The target was the minor tail protein from Wilnyevirus.

Target sequence: MSWQVELTKSLDEEGIVAYDVLDSTGHSLRVDVGTRQAIEIYRRGSAIGFSILEWDETGGLISEEHHTSIGLGEPTPVTIPLLVDITTSIYSEYE

Starting binder sequence: QERPSLELLLFPYGIYVISFETPRMRRILERALDRRSDDFLHAFDGNEVVVVDRSSSDAAERTFLAALRRGAIPAAVAGALFFVFRRRRRRR

The two are predicted to dock like this:
Amino acid sequence: MSWQVELTKSLDEEGIVAYDVLDSTGHSLRVDVGTRQAIEIYRRGSAIGFSILEWDETGGLISEEHHTSIGLGEPTPVTIPLLVDITTSIYSEYE
Amino acid sequence: QERPSLELLLFPYGIYVISFETPRMRRILERALDRRSDDFLHAFDGNEVVVVDRSSSDAAERTFLAALRRGAIPAAVAGALFFVFRRRRRRR
Repeated sequence: MSWQVELTKSLDEEGIVAYDVLDSTGHSLRVDVGTRQAIEIYRRGSAIGFSILEWDETGGLISEEHHTSIGLGEPTPVTIPLLVDITTSIYSEYE
Repeated sequence: QERPSLELLLFPYGIYVISFETPRMRRILERALDRRSDDFLHAFDGNEVVVVDRSSSDAAERTFLAALRRGAIPAAVAGALFFVFRRRRRRR
């Protein structure tokens, strides 16, 4: 079971919906927060990255702020709970 | 060409290094790690936090000491890990 499936399942148990996004660099998970913002969670090499994206009223991306690189390698059942707690902590700031 | 990253040497032993760029992310990480303090030890230093899984901390300490003798650990990370392993040895 991939880390994205495991994290999505664990976030769902916390009442947080995450969905898959595919772009030229691969798959990432996205969690919508606030009015026009999202948490994006992705893997780059040996790290899991968290970014907060923001769009304007026309749907144009106006900000992508890279906040954290967590050197975890492939997330595992032991490390998934930490990723969930980071995600929920960010999520709670947007209500 | 880069050497194997520090994370690849430490991950099998439950040692993680997390970097952050903003005070906001520091506060978020601190809250998350405090919530998990029964499971993880941590220490902040600059724009990094080192995290050690409590369940494997004896093996993690041995691996840390071996890597330290080989000069494989940046000084800031070594200092933070040394502090973490000292804290672990308080009465438990």

All structures and binding outcomes described here were predicted by computation, and none was measured experimentally.

## Round 1: F20M and L29Y

Of the F20M/L29Y variant and the starting design, which served as the reference, the latter was predicted to be by far the better binder. Binder Phe20 had only grazed target His67 and Thr68, while Leu29, in the binder's second helix, had rested against target Ile86. The variant could not be placed reliably on the target. Tyrosine may have been too bulky beside Ile86, although the two replacements were not tested separately.

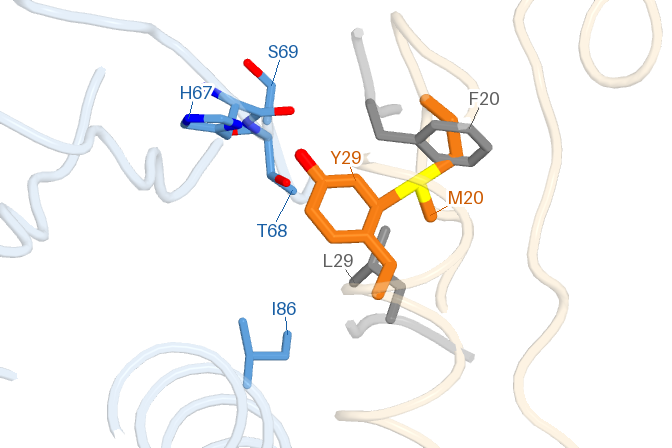
L29Y and F20M near target His67, Thr68, Ser69 and Ile86, with the variant laid onto the earlier pose (old side chains gray, new ones orange, target residues blue). Each close-up shows one of several predicted models, with close polar atoms joined by dashes; some don't hold up in repeat predictions, and the text doesn't count them.

## Round 2: Y16D and A32G

The Y16D/A32G variant sharply reduced predicted binding relative to the reference, and no dependable complex emerged. In the binder's first strand, Tyr16 had lain against target Thr79, and in its second helix Ala32 had met target Asp85 and Ile86. Aspartate substitutes a small charged group for an aromatic ring, and glycine removes a methyl group and tends to loosen helices, so either could have contributed.

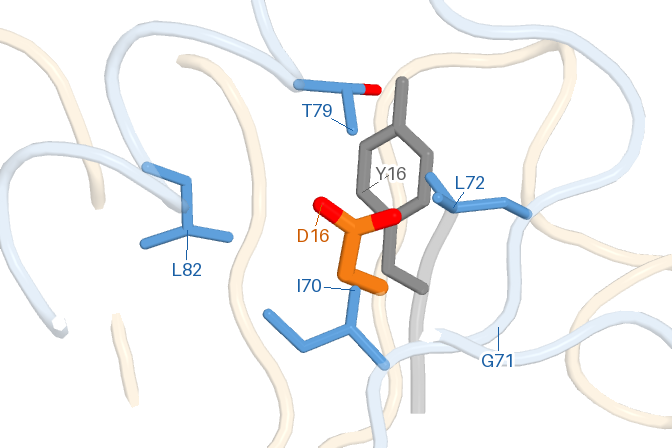
Y16D with target Ile70, Gly71, Leu72, Thr79 and Leu82.

## Round 3: V17P and M25Q

When the binder took on V17P and M25Q, its predicted engagement with the target was enhanced. Binder Pro17 kept valine's backbone hydrogen bond to target Gly71 and also nestled against that residue. Binder Met25 had leaned on target Thr68, whereas Gln25 contacted target His67 and hydrogen-bonded to the backbone of His66, something methionine is poorly equipped to do. Binder Glu21 also gained a hydrogen bond to His66, while Arg24 lost contact with target Tyr94. The pair shared the credit, and the variant became the reference.

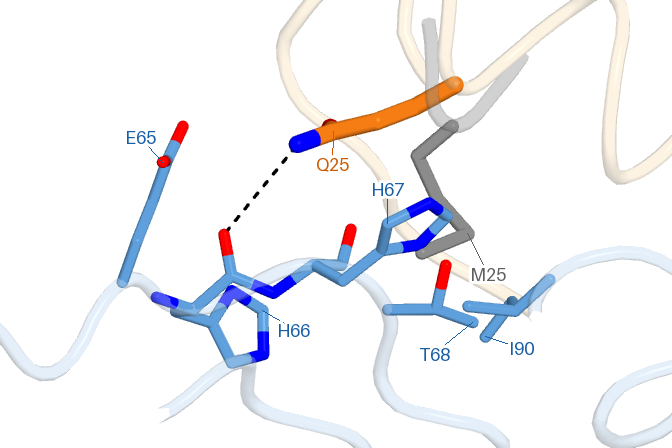
M25Q with target Glu65, His66, His67, Thr68 and Ile90.

## Round 4: R31L and R36V

Between the R31L/R36V variant and the reference, the predictions strongly favored the reference. Both arginines lay in the binder's second helix: Arg31 had hydrogen-bonded to target Ser89 and Ser92 and formed a salt bridge with Glu93, while Arg36 had paired with target Asp85. Leucine and valine can supply neither interaction, which plausibly explains why the variant found no convincing position on the target.

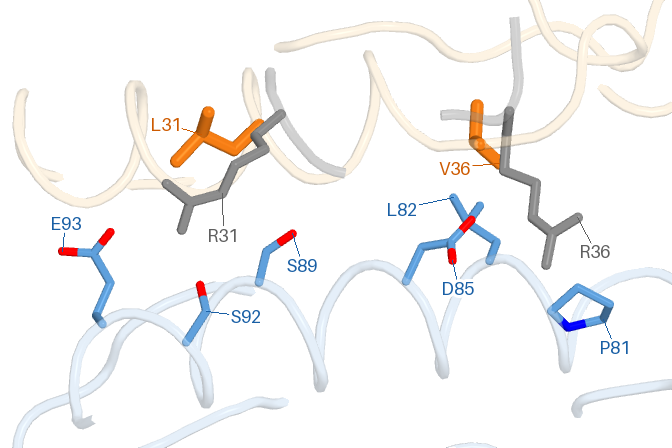
R31L and R36V with target Pro81, Leu82, Asp85, Ser89, Ser92 and Glu93.

## Round 5: P17L and I18K

The effect of P17L with I18K was a large fall in predicted binding, leaving the arrangement of the complex uncertain. Binder Pro17 had joined the first strand to target Gly71, and Ile18 had sat against target Ile70. Leucine could in principle keep the backbone bond, so a lysine charge beside nonpolar Ile70 seemed the likelier problem, though it was not isolated.

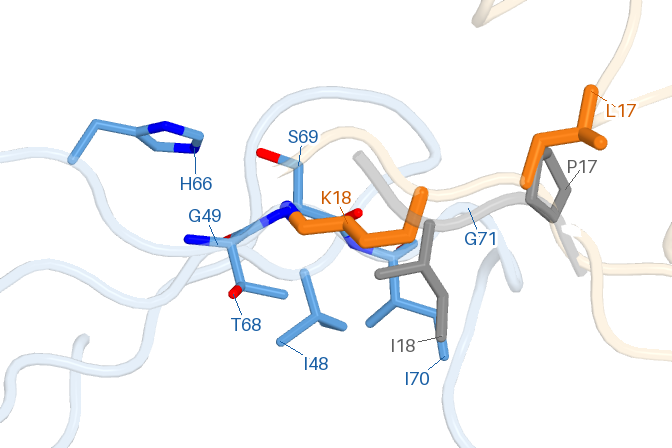
I18K and P17L near target Ile48, Thr68, Ser69, Ile70 and Gly71, with the variant laid onto the earlier pose.

## Round 6: I18E and R31H

With I18E and R31H, the binder was expected to engage the target far less well, and no trustworthy complex was obtained. Glutamate put the opposite charge at binder position 18 and fared no better than lysine, consistent with a need for a nonpolar partner for target Ile70. However, histidine is shorter than arginine and mostly uncharged, so it probably also sacrificed binder Arg31's salt bridge to target Glu93.

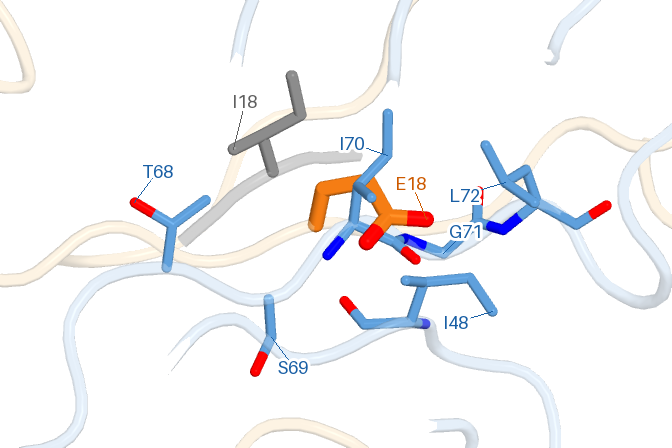
I18E near target Ile48, Thr68, Ser69, Ile70, Gly71 and Leu72, with the variant laid onto the earlier pose.

## Round 7: F11A and R24K

Of the F11A/R24K variant and the reference, neither was predicted to be clearly the better binder. In the binder's first helix, Phe11 had covered target Gly71, Leu72 and Gly73, whereas alanine reached only Leu72. Binder Lys24 merely brushed target Glu93, with which arginine had formed a salt bridge. Both contacts thus appeared dispensable, perhaps helped by new contact between binder Leu8 and target Ser46. The reference was retained.

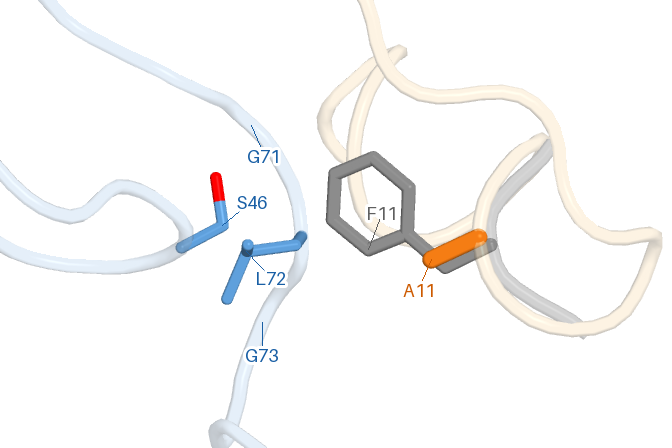
F11A with target Ser46, Gly71, Leu72 and Gly73.

## Round 8: I15H and Q25L

The I15H/Q25L variant greatly lowered predicted binding and could not be modelled on the target with any certainty. Binder Ile15, in the first strand, had made only marginal contact with target Gly71. Leucine at binder position 25 could not reproduce glutamine's hydrogen bond to the backbone of target His66. That loss offered one explanation, but histidine might also have disturbed the binder's own strand.

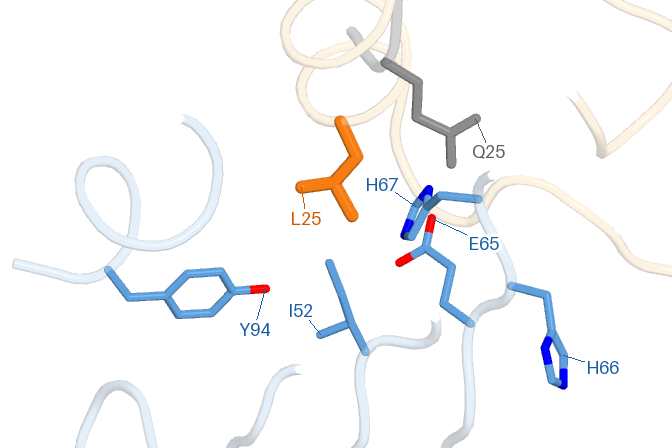
Q25L with target Ile52, Glu65, His66, His67 and Tyr94.

## Round 9: I28V and F40L

Once the binder carried I28V and F40L, its predicted engagement was severely impaired. Binder Ile28 had fitted among target His67, Ser89, Ile90 and Glu93, whereas the shorter valine met only target Ile86. Leu40, in the binder's second strand, still touched target Leu82, as phenylalanine had. Binder Tyr16 lost contact with target Ile70 and Glu21 lost its bond to His66, suggesting that the smaller side chains altered the fit well beyond their own sites.

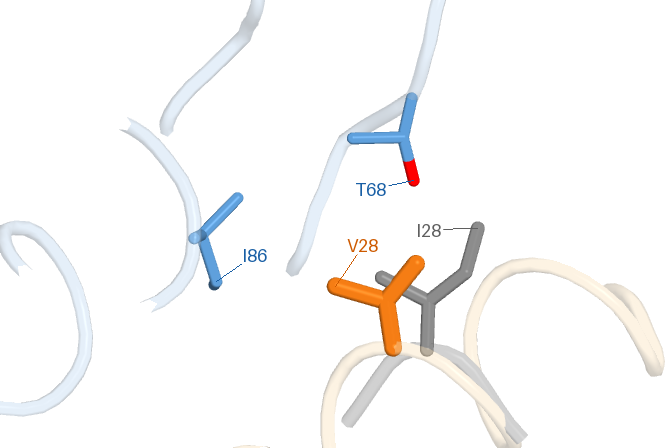
I28V with target Thr68 and Ile86, with the old binder laid onto the new pose.

## Round 10: E7Y and V51F

Comparing the E7Y/V51F variant with the reference, the computed advantage lay heavily with the reference. Binder Glu7, in the first helix, had hydrogen-bonded to target Ser46, but tyrosine made no lasting contact. In the binder's third strand, Phe51 kept valine's contact with target Leu82 and added Leu72. Meanwhile, binder Tyr16 parted from target Ile70, and Ile28 and Arg31 lost backbone-involving hydrogen bonds to target Ser89, so the larger ring may have crowded the interface.

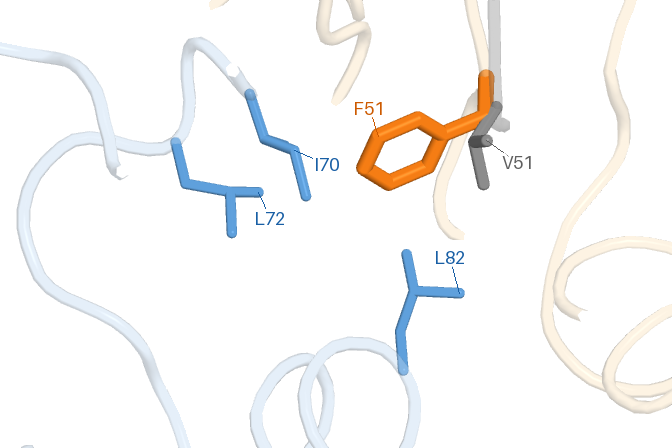
V51F with target Ile70, Leu72 and Leu82.

## Round 11: R36H and F40H

What R36H and F40H did to predicted binding was to reduce it steeply, with no credible binding arrangement remaining. Binder Arg36 had formed a salt bridge with target Asp85, and Phe40 had rested on target Leu82. Histidine was probably a poor substitute in both places, being too weakly charged for the aspartate and too polar for the leucine.

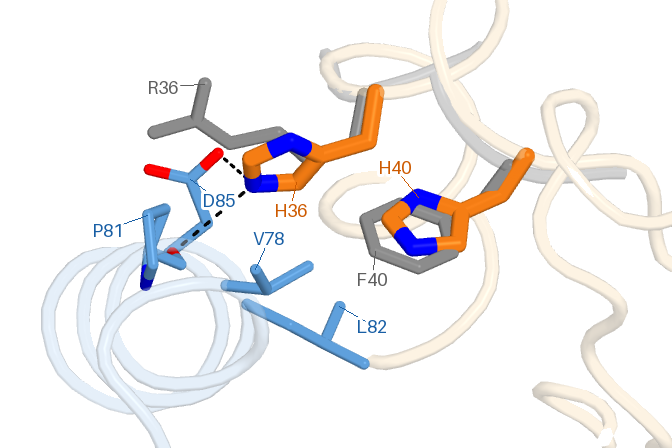
R36H and F40H with target Val78, Pro81, Leu82 and Asp85.

## Round 12: F11M and E21L

Given F11M and E21L, the binder was expected to engage the target much more weakly, and its placement was unresolved. Binder Phe11 had lain along target Gly71 to Gly73, but alanine had been tolerated there in round 7. Suspicion therefore fell mainly on the binder's loop position 21, where leucine could not make glutamate's hydrogen bond to target His66.

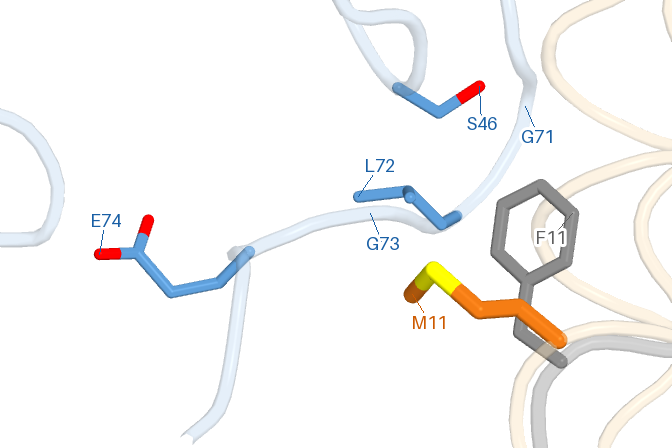
F11M near target Ser46, Gly71, Leu72, Gly73 and Glu74, with the variant laid onto the earlier pose.

## Round 13: P4E and E21D

Of the P4E/E21D variant and the reference, the variant was predicted to be the better binder. Binder Pro4, in the first helix, had made no persistent contact, and Glu4 only skimmed target Gly45 and Ser46. Binder Asp21 kept the negative charge but traded the hydrogen bond to target His66 for light contact with His66 and His67. These local changes did not explain the gain, although a new salt bridge between binder Arg35 and target Asp85 may have helped. The variant became the reference.

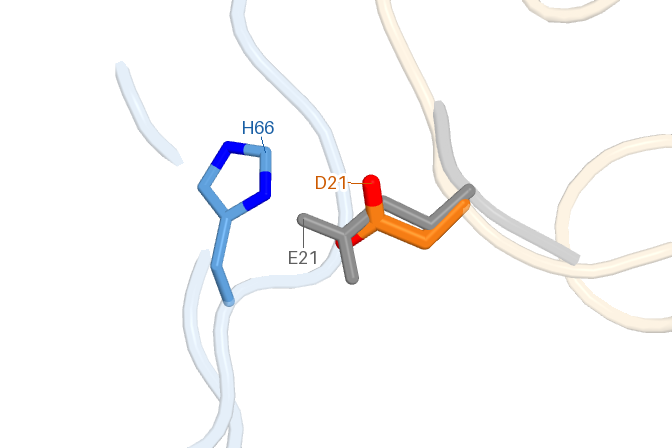
E21D with target His66.

## Round 14: Q25M and F40Y

The Q25M/F40Y variant cut predicted binding substantially. Restoring methionine at binder position 25 moved its contact from target His67 to His66 and Thr68. Binder Tyr40 left target Leu82 for Val78, hydrogen-bonding to its backbone, while binder Tyr16 lost contact with target Ile70 and Leu82. The new hydrogen bond apparently did not compensate for the lost nonpolar contacts, although the blame could not be divided between the replacements.

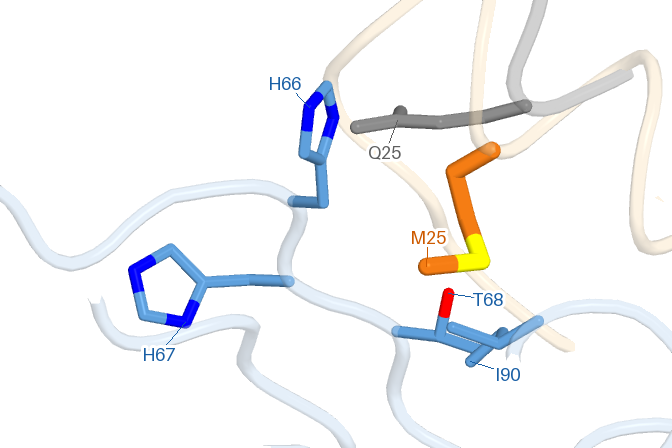
Q25M with target His66, His67, Thr68 and Ile90.

## Round 15: S19F and R36Q

When the binder took on S19F and R36Q, its predicted engagement was impaired. Phe19, in the binder's first strand, preserved serine's backbone hydrogen bond to target Ser69. Binder Gln36 still lay against target Pro81, Leu82 and Asp85, but offered Asp85 a neutral hydrogen bond in place of a salt bridge. Losing the charge pairing was a plausible cost, though the bulky phenylalanine could also have mattered.

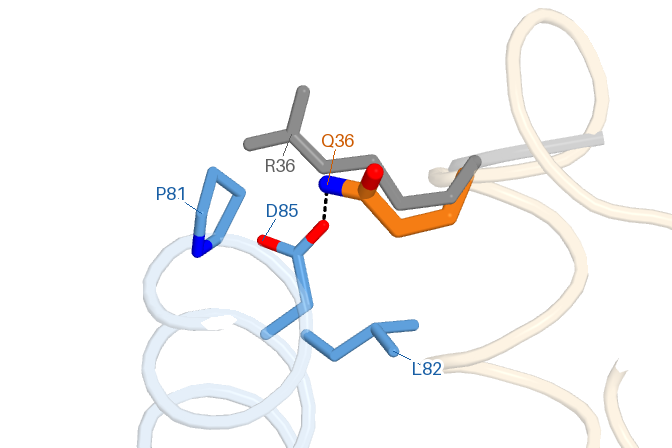
R36Q with target Pro81, Leu82 and Asp85.

## Round 16: Q25E and R31Q

Between the Q25E/R31Q variant and the reference, the reference was predicted to bind far better. Binder Gln31 held none of arginine's links to target Ser89, Ser92 and Glu93. Binder Glu25 left target His67 for Thr68 and the backbone of Ser69. The whole binder shifted, with its Ser19 now pairing with target Gly71 and its Glu7 releasing target Ser46. The original contacts at binder positions 25 and 31 may have helped hold it in register.

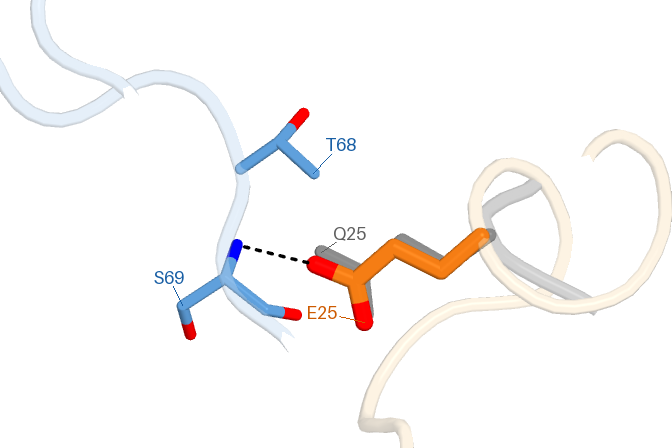
Q25E with target Thr68 and Ser69, with the old binder laid onto the new pose.

## Round 17: Q1S and L8R

The effect of Q1S with L8R was to improve predicted binding. The binder's first residue had no sustained target contact as either glutamine or serine. Arg8, in its first helix, lay against target Ser46 just as leucine had. Arginine may suit this polar loop better, but the contacts did not reveal the source of the gain. The variant became the reference.

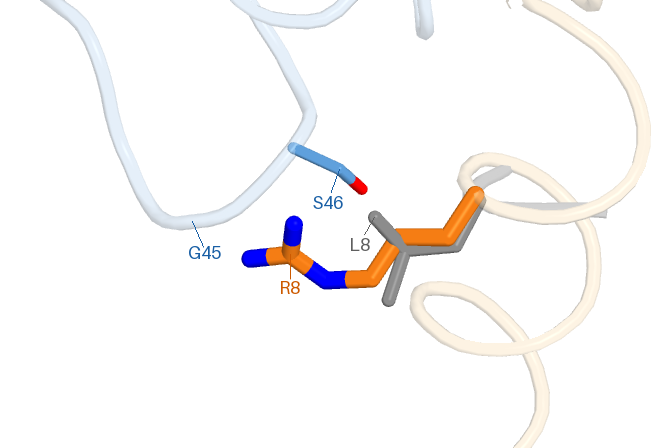
L8R with target Gly45 and Ser46.

## Round 18: F11A and S19F

With F11A and S19F, the binder was expected to engage the target less well. Binder Ala11 kept contact with target Leu72 but lost Gly73, and Phe19 maintained the backbone bond to target Ser69. F11A had been tolerated in round 7, whereas both variants containing S19F declined. This implicated phenylalanine at position 19, although the contacts did not show why. The reference was retained.

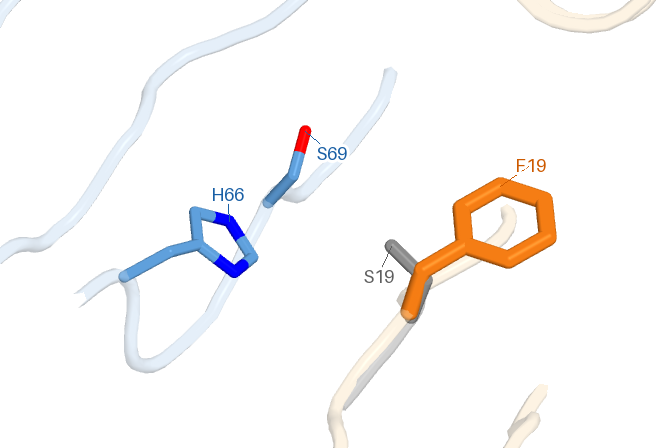
S19F with target His66 and Ser69.

## Final design and target preferences

The best design was the round 17 variant, carrying Q1S, P4E, L8R, V17P, E21D and M25Q. It was predicted to bind far better than the starting design, with a confidently modelled interface.

Final binder sequence: SERESLERLLFPYGIYPISFDTPRQRRILERALDRRSDDFLHAFDGNEVVVVDRSSSDAAERTFLAALRRGAIPAAVAGALFFVFRRRRRRR

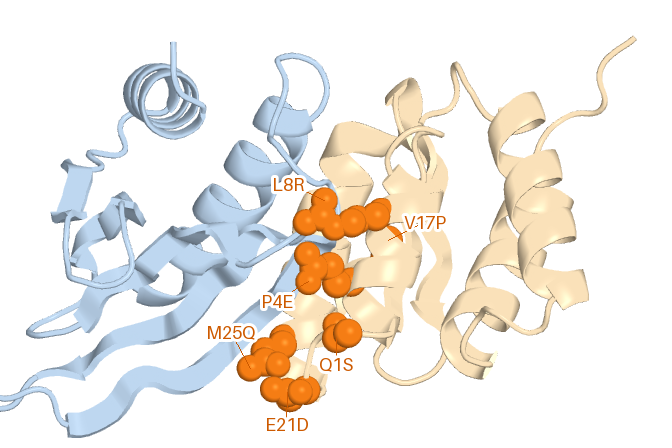
The whole final complex, with the target in pale blue, the binder in pale orange and side chains that differ from the start as orange spheres.

Because replacements came in pairs, preferences at single positions remain inferences. The predictions favored a binder strand paired with the target's strand, through backbone bonds from binder Pro17 and Ser19 to target Gly71 and Ser69. Beside it, they favored hydrophobic side chains of well-matched size: binder Tyr16 and Ile18 against target Ile70, Phe40 and Val51 against target Leu82, Leu29 and Ala32 against target Ile86, and Ile28 against target Ile90.

Around these, the predictions favored arginines at binder positions 31 and 36, opposite target Glu93 and Asp85. They also favored polar partners elsewhere: binder Asp21 and Gln25 both hydrogen-bonded to target His66 in the final model, and binder Glu7 to target Ser46. The side chains at binder positions 11 and 24 appeared less important.

The changes to avoid, on these predictions, were charges at binder positions 16 and 18, loss of either key arginine, nonpolar residues at 21 and 25, shrinkage at 28 or 32, departures from phenylalanine at 40, and large aromatic rings at 7, 19, 29 or 51.